# Nanobody design review: a metal-binding protein from Endozoicomonas montiporae

The target was a metal-binding protein from Endozoicomonas montiporae, or possibly one domain of it.

Target sequence: MQDSIHGHNVLNLIREHNQPVNIDELLTAISQHFGTESRFHTCSAEGLSADQLVELFLAKGKLVLENEQIHFVGCRCKH

Starting nanobody (VHH): DVQLQASGGGSVQAGGSLRLSCVASQNIYDEYLMGWYRQVPGSQRERVALIHGEKIKYAGSVEGRFTISRDNAKNSIYLQMNNLKPEDSAVYYCRAVNDGFYWGQGTQVTVSS

Predicted starting complex, target first:
Amino acid sequence: MQDSIHGHNVLNLIREHNQPVNIDELLTAISQHFGTESRFHTCSAEGLSADQLVELFLAKGKLVLENEQIHFVGCRCKH
Amino acid sequence: DVQLQASGGGSVQAGGSLRLSCVASQNIYDEYLMGWYRQVPGSQRERVALIHGEKIKYAGSVEGRFTISRDNAKNSIYLQMNNLKPEDSAVYYCRAVNDGFYWGQGTQVTVSS
């Protein structure tokens, strides 16, 4: 039985990868790194598939679609 | 919870056009990630188009032929499908994501050669 993986780990993977990807490539990378049967959680949601996790991150603005690519929107200093 | 109702499917000949509609049971504002997916029997659902605010992404196989749009006043998204091909035949589903994950019922699109 595999433990649930906190979504922050996926955000870290995206940041460390630092290459433009589309959503399907991102899902493949997540599956390759964490395993095809992995489940994910956030502070507000549990039992997520990789696809659901990415969708949630897009909806919440943690990831954005720009020029056919997924971009990590991390902490920003804003005034 | 958001309930989604997809419609507009049908049968057309190759080269034809169809417009799919998806009406939500409550307001779908720009913060919702909305999209269209399709599924051929025996395969996984394939992402066709996504819209979030003004950001849009298409699958490569449909880019230039399909157009997703959003009408917040009607709580609807649309998929205009032009120059249809037999390989576009599938059941099409709309999807909404915010704090929850929602699917609509499918609508069948059949394109004959």

The site comprised the target's helical residues I23, D24, L27, D51, Q52, E55, L56 and L58 to K60, strand residues A45, L48, L65 and E66, and loop residues S44, N67 and E68. Numbering is sequential along each chain, with no antibody scheme, and edited residues are always the binder's. All structures and binding changes here were computed, not observed experimentally.

## Variant 1

K55->N in CDR2 was predicted to improve binding and became the baseline. Lysine had formed a salt bridge with target E66, whereas asparagine lay against target L65 and hydrogen-bonded to its backbone. A short amide may have anchored this strand better than a flexible charge.

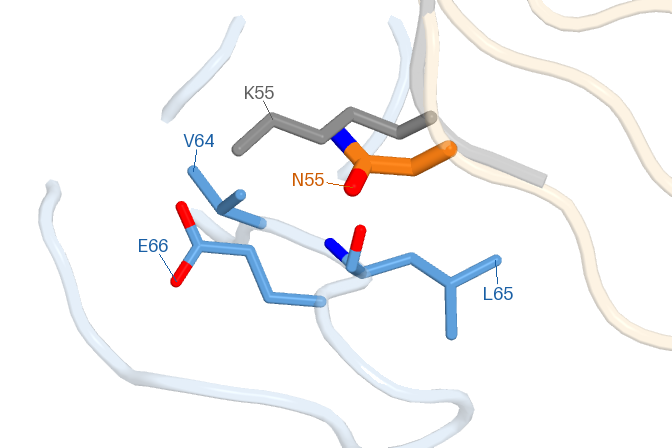
K55->N beside target V64, L65 and E66, with the old side chain gray, the new one orange and target residues blue. Each close-up shows one of several predicted models, with close polar atoms joined by dashes; the text goes by what most predictions agree on, which may be fewer bonds.

## Variant 2

I56->V in CDR2 with F101->L in CDR3 ranked far lower. Binder I56 had only grazed the target, while F101 had covered target L48, Q52 and L56. Disturbing that cover was a plausible cause, but no reliable complex emerged, and the edits were not separated.

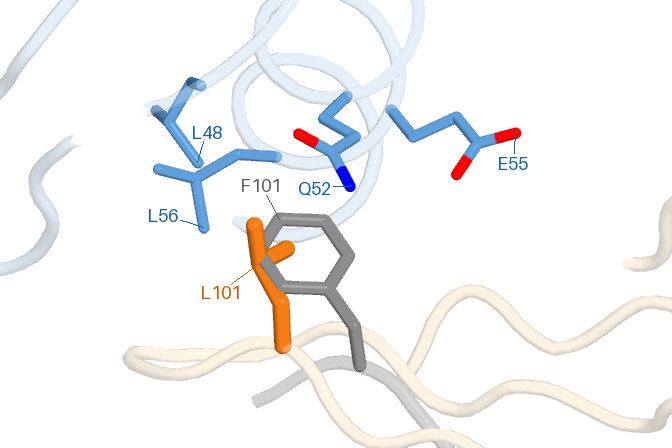
F101->L beside target L48, Q52, E55 and L56.

## Variant 3

L33->V in CDR1, with I56->T and K57->L in CDR2, was expected to enhance affinity, and all three were kept. Leucine at 57 traded contact with target E68 for I23 while retaining L65, a plausible hydrophobic match. V33 kept target L58 and A59 but left E55, and T56 stayed peripheral. The combination gained even though binder R47 lost its salt bridge to target D24, and binder H52 its hydrogen bond to the target L58 backbone.

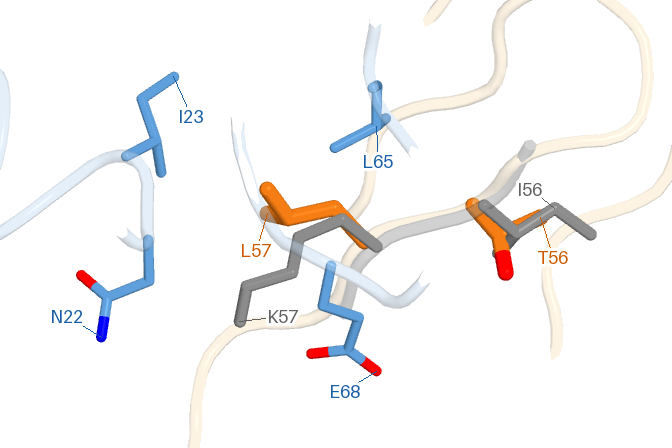
K57->L and I56->T with target N22, I23, L65 and E68.

## Variant 4

G53->K with N98->Y ranked higher, giving a new baseline. Position 53 had no lasting target contact before or after. Y98 settled against target A59, which asparagine had only brushed. Binder H52 also regained its backbone hydrogen bond and L57 reached target E68, so the benefit may have been partly indirect.

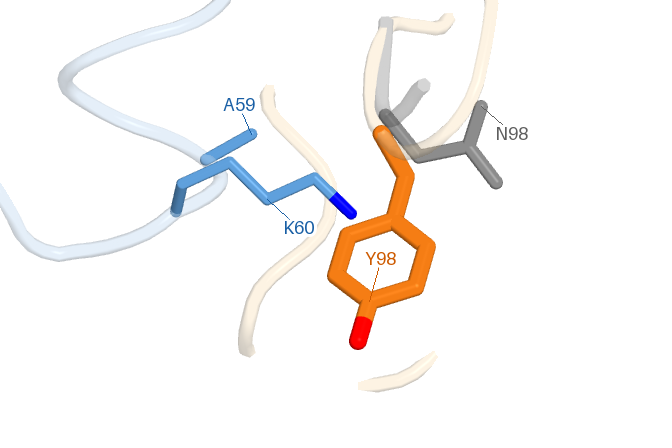
N98->Y beside target A59 and K60.

## Variant 5

N55->W was predicted to impair binding. Tryptophan contacted target L58 and L65, but the hydrogen bond to the L65 backbone disappeared, as did the one from binder H52. New contacts from binder R47 to target D24 and from Y98 to target K60 apparently did not compensate.

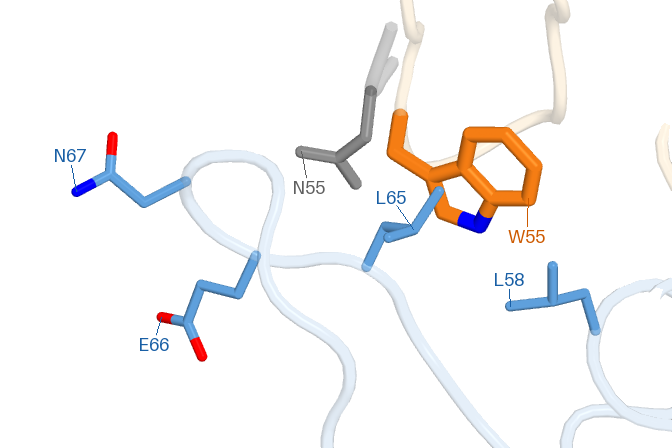
N55->W with target L58, L65, E66 and N67.

## Variant 6

With R95->Q and V97->Y, the nanobody was expected to be a far weaker binder. Both original residues had rested against target E55, and arginine had paired with its charge. The variant could not be placed reliably, so charge loss and crowding remained conjectures.

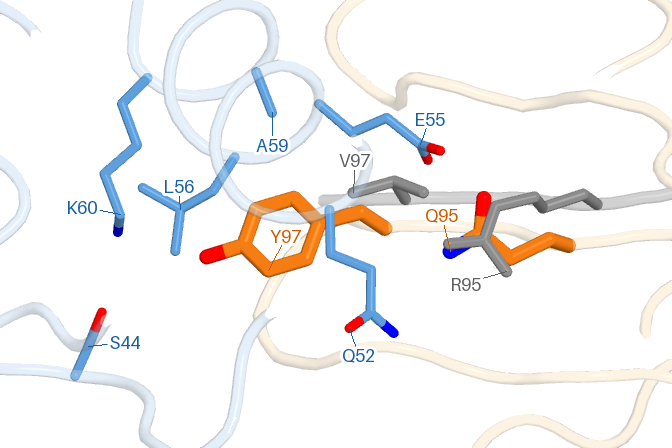
V97->Y and R95->Q with target S44, Q52, E55, L56, A59 and K60.

## Variant 7

E31->S, R95->E and F101->Y together ranked lower. Glutamate at 95 replaced the salt bridge to target E55 with a like charge, the likeliest penalty, although binder R47 now paired with E55. Y101 left target L48 but hydrogen-bonded to the Q52 backbone. Position 31 remained marginal.

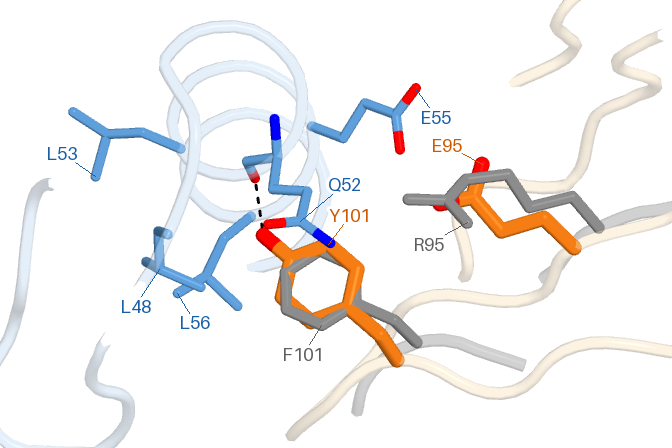
F101->Y and R95->E with target L48, Q52, L53, E55 and L56.

## Variant 8

Y98->F with F101->H was expected to reduce affinity sharply. F98 loosened the contact with target A59, while H101 still met target L48 and Q52. A more polar ring may have suited that patch poorly, but the contacts did not explain so large a drop.

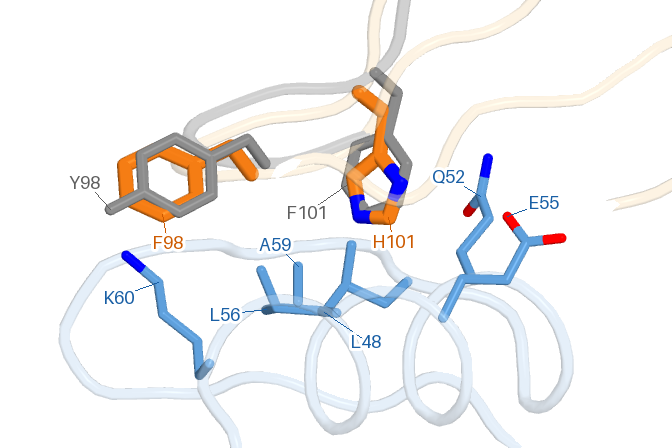
F101->H and Y98->F with target L48, Q52, E55, L56, A59 and K60.

## Variant 9

Combining E31->W, Y98->I and F101->T was predicted to impair binding severely. T101 had no persistent target contact, I98 only skimmed target A59, and W31 stayed at the fringe. Binder R95 also lost close packing with target E55. Looser CDR3 packing probably outweighed the contacts gained elsewhere.

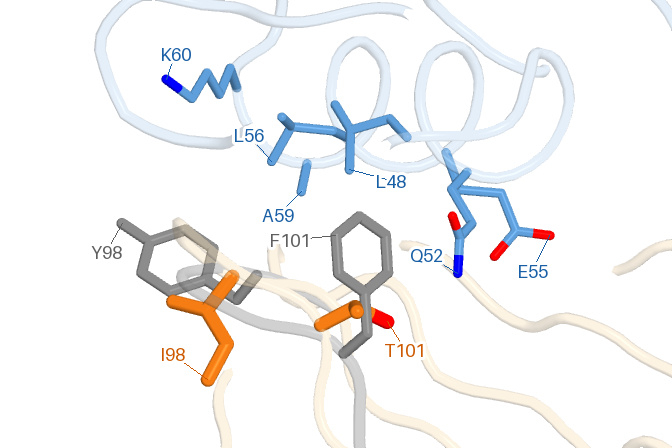
Y98->I and F101->T with target L48, Q52, E55, L56, A59 and K60.

## Variant 10

Y58->F with Y98->F left predicted binding essentially unchanged, and the baseline stood. Either ring at binder position 58 only grazed target E68, and F98 again eased away from target A59. Both hydroxyls seemed dispensable, which pointed to F101->H as the main liability in variant 8.

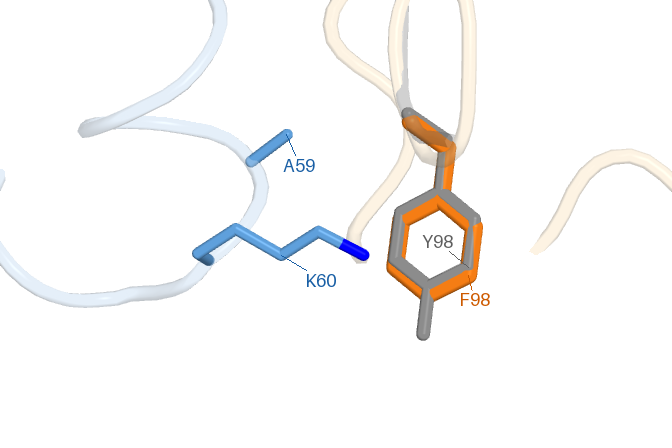
Y98->F beside target A59 and K60.

## Variant 11

L57->P, Y98->W and D99->E yielded a binder expected to be weaker. Proline kept leucine's target partners, W98 lost firm contact with target A59, and E99 remained at the edge of target K60. Binder R47 switched from target D51 to D24, and R95 sat less closely against target E55. Proline may have strained the backbone, but no edit was isolated.

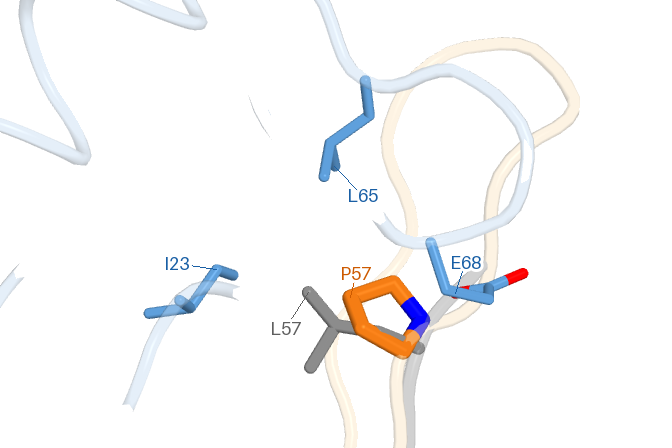
L57->P with target I23, L65 and E68.

## Variant 12

R95->N with V97->D ranked far below the baseline. No trustworthy complex was obtained. The pair removed the positive partner of target E55 and put an acid where valine had touched it, so repulsion was a reasonable inference.

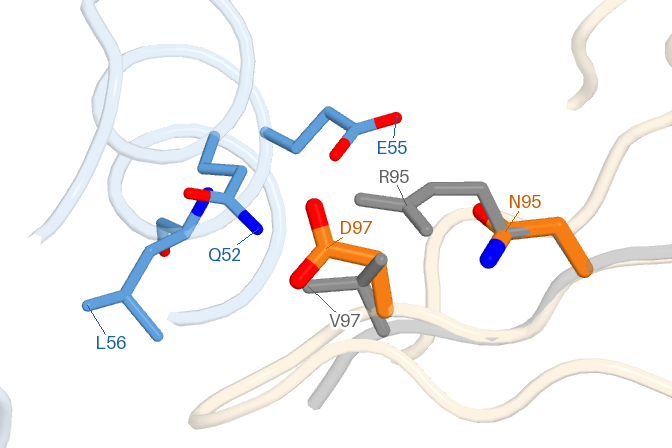
V97->D and R95->N laid onto the earlier design's pose, with target Q52, E55 and L56.

## Variant 13

L50->I, T56->F and R95->H were together expected to reduce affinity. H95 hydrogen-bonded to target E55 in place of arginine's salt bridge and packing, while I50 and F56 hardly engaged the target. Histidine, shorter and mostly neutral, was probably an incomplete substitute.

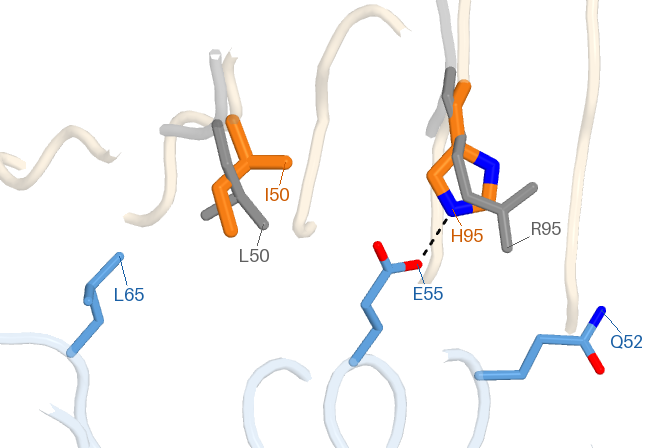
R95->H and L50->I with target Q52, E55 and L65.

## Variant 14

E31->S with V97->E was predicted to impair binding greatly, and its bound arrangement was uncertain. Binder E31 had been marginal, whereas V97 had lain against target E55. As in variant 12, an acid beside E55 was the likelier problem, this time with R95 retained.

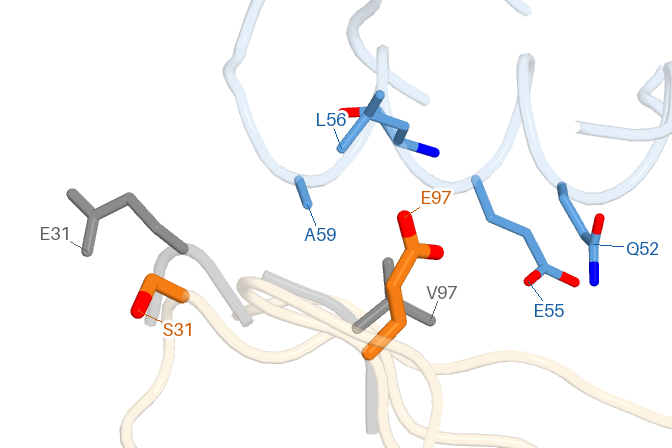
V97->E and E31->S with target Q52, E55, L56 and A59.

## Variant 15

With L50->I and F101->V, the design was expected to be a stronger binder and became the baseline. I50 pressed against target L65, which leucine had only brushed, while V101 kept target Q52 but gave up L48. Binder V33 and H52 gained packing on target E55 and L58, respectively, R95 lost its packing on E55, and R47 moved from target D51 to D24. The interface appeared to have resettled, and neither edit could take sole credit.

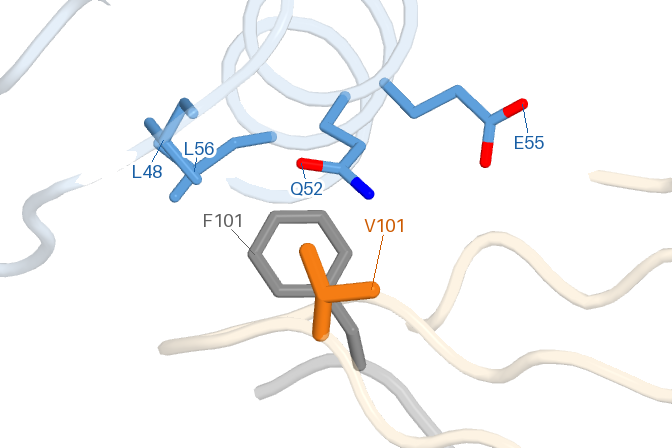
F101->V beside target L48, Q52, E55 and L56.

## Variant 16

The combination of I50->L, Y58->R and Y98->V ranked lower. Position 50 shifted from target L65 to E55, R58 formed no salt bridge with nearby target E68, and position 98, already loosely engaged, stayed so. Losing the hydrophobic contact with L65 may have contributed.

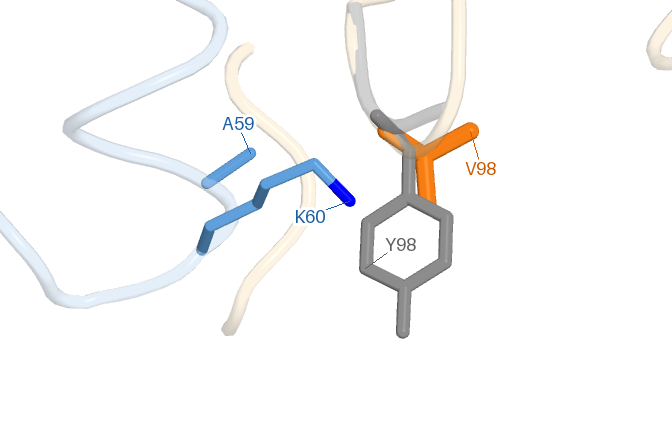
Y98->V beside target A59 and K60.

## Variant 17

V33->I alone was expected to reduce affinity drastically. Valine had nestled among target E55, L58 and A59, and isoleucine gave no dependable complex. Because leucine had fitted in the starting design, shape or the altered surroundings seemed a better explanation than size alone.

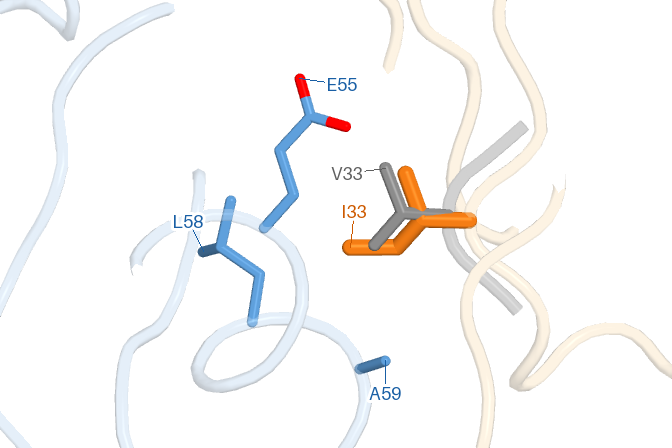
V33->I with target E55, L58 and A59.

## Variant 18

N55->P with Y98->N ranked far lower. Proline still touched target L65 but lost the hydrogen bond to its backbone, and binder H52 lost both its bond and its packing with target L58. N98 stayed peripheral, while binder D99 gained contact with target S44 and a salt bridge to K60. As in variant 5, the lost backbone bonds were the likely cost.

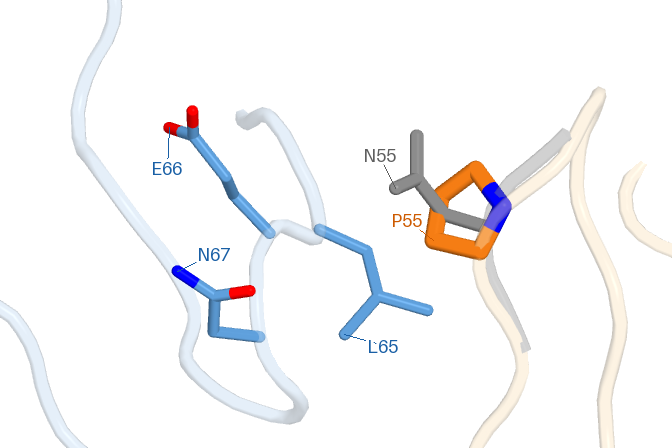
N55->P with target L65, E66 and N67.

## The final design and what the target wants

Variant 15 was the best design overall. It ranked far higher than the start, with a confidently predicted interface, and carried L33->V, L50->I, G53->K, K55->N, I56->T, K57->L, N98->Y and F101->V.

Final sequence: DVQLQASGGGSVQAGGSLRLSCVASQNIYDEYVMGWYRQVPGSQRERVAIIHKENTLYAGSVEGRFTISRDNAKNSIYLQMNNLKPEDSAVYYCRAVYDGVYWGQGTQVTVSS

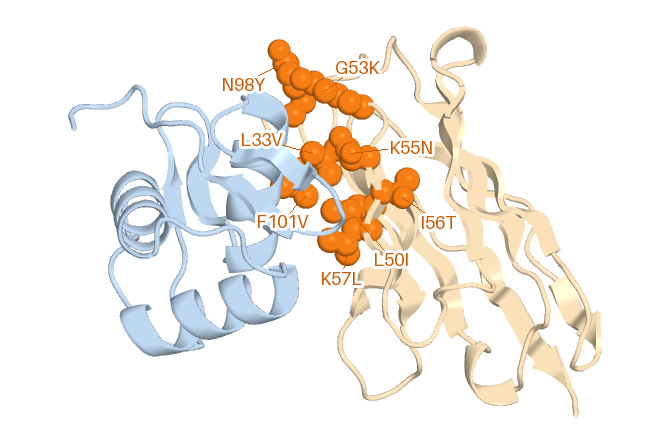
The final complex, with the target pale blue, the binder pale orange and side chains that differ from the start as orange spheres.

The predictions favored a binder organized around target E55: arginine at 95 pairing with it and with D51, Y37 hydrogen-bonding to it, and compact valines at 33 and 97 alongside. In CDR2, they favored H52 and N55 bonding to the target backbone at L58 and L65, and aliphatic residues at 50 and 57 covering target L65. Binder L57 and R47 also met target I23, with R47 pairing with D24. Position 101 accepted phenylalanine or valine, but variants with leucine, histidine or threonine ranked far lower, so hydrophobicity alone was an insufficient guide.

The predictions argued against replacing R95, placing acids or tyrosine at 97, using isoleucine at 33, or putting tryptophan or proline at 55. Only positions 33 and 55 were edited alone, so the other preferences rested on combined edits.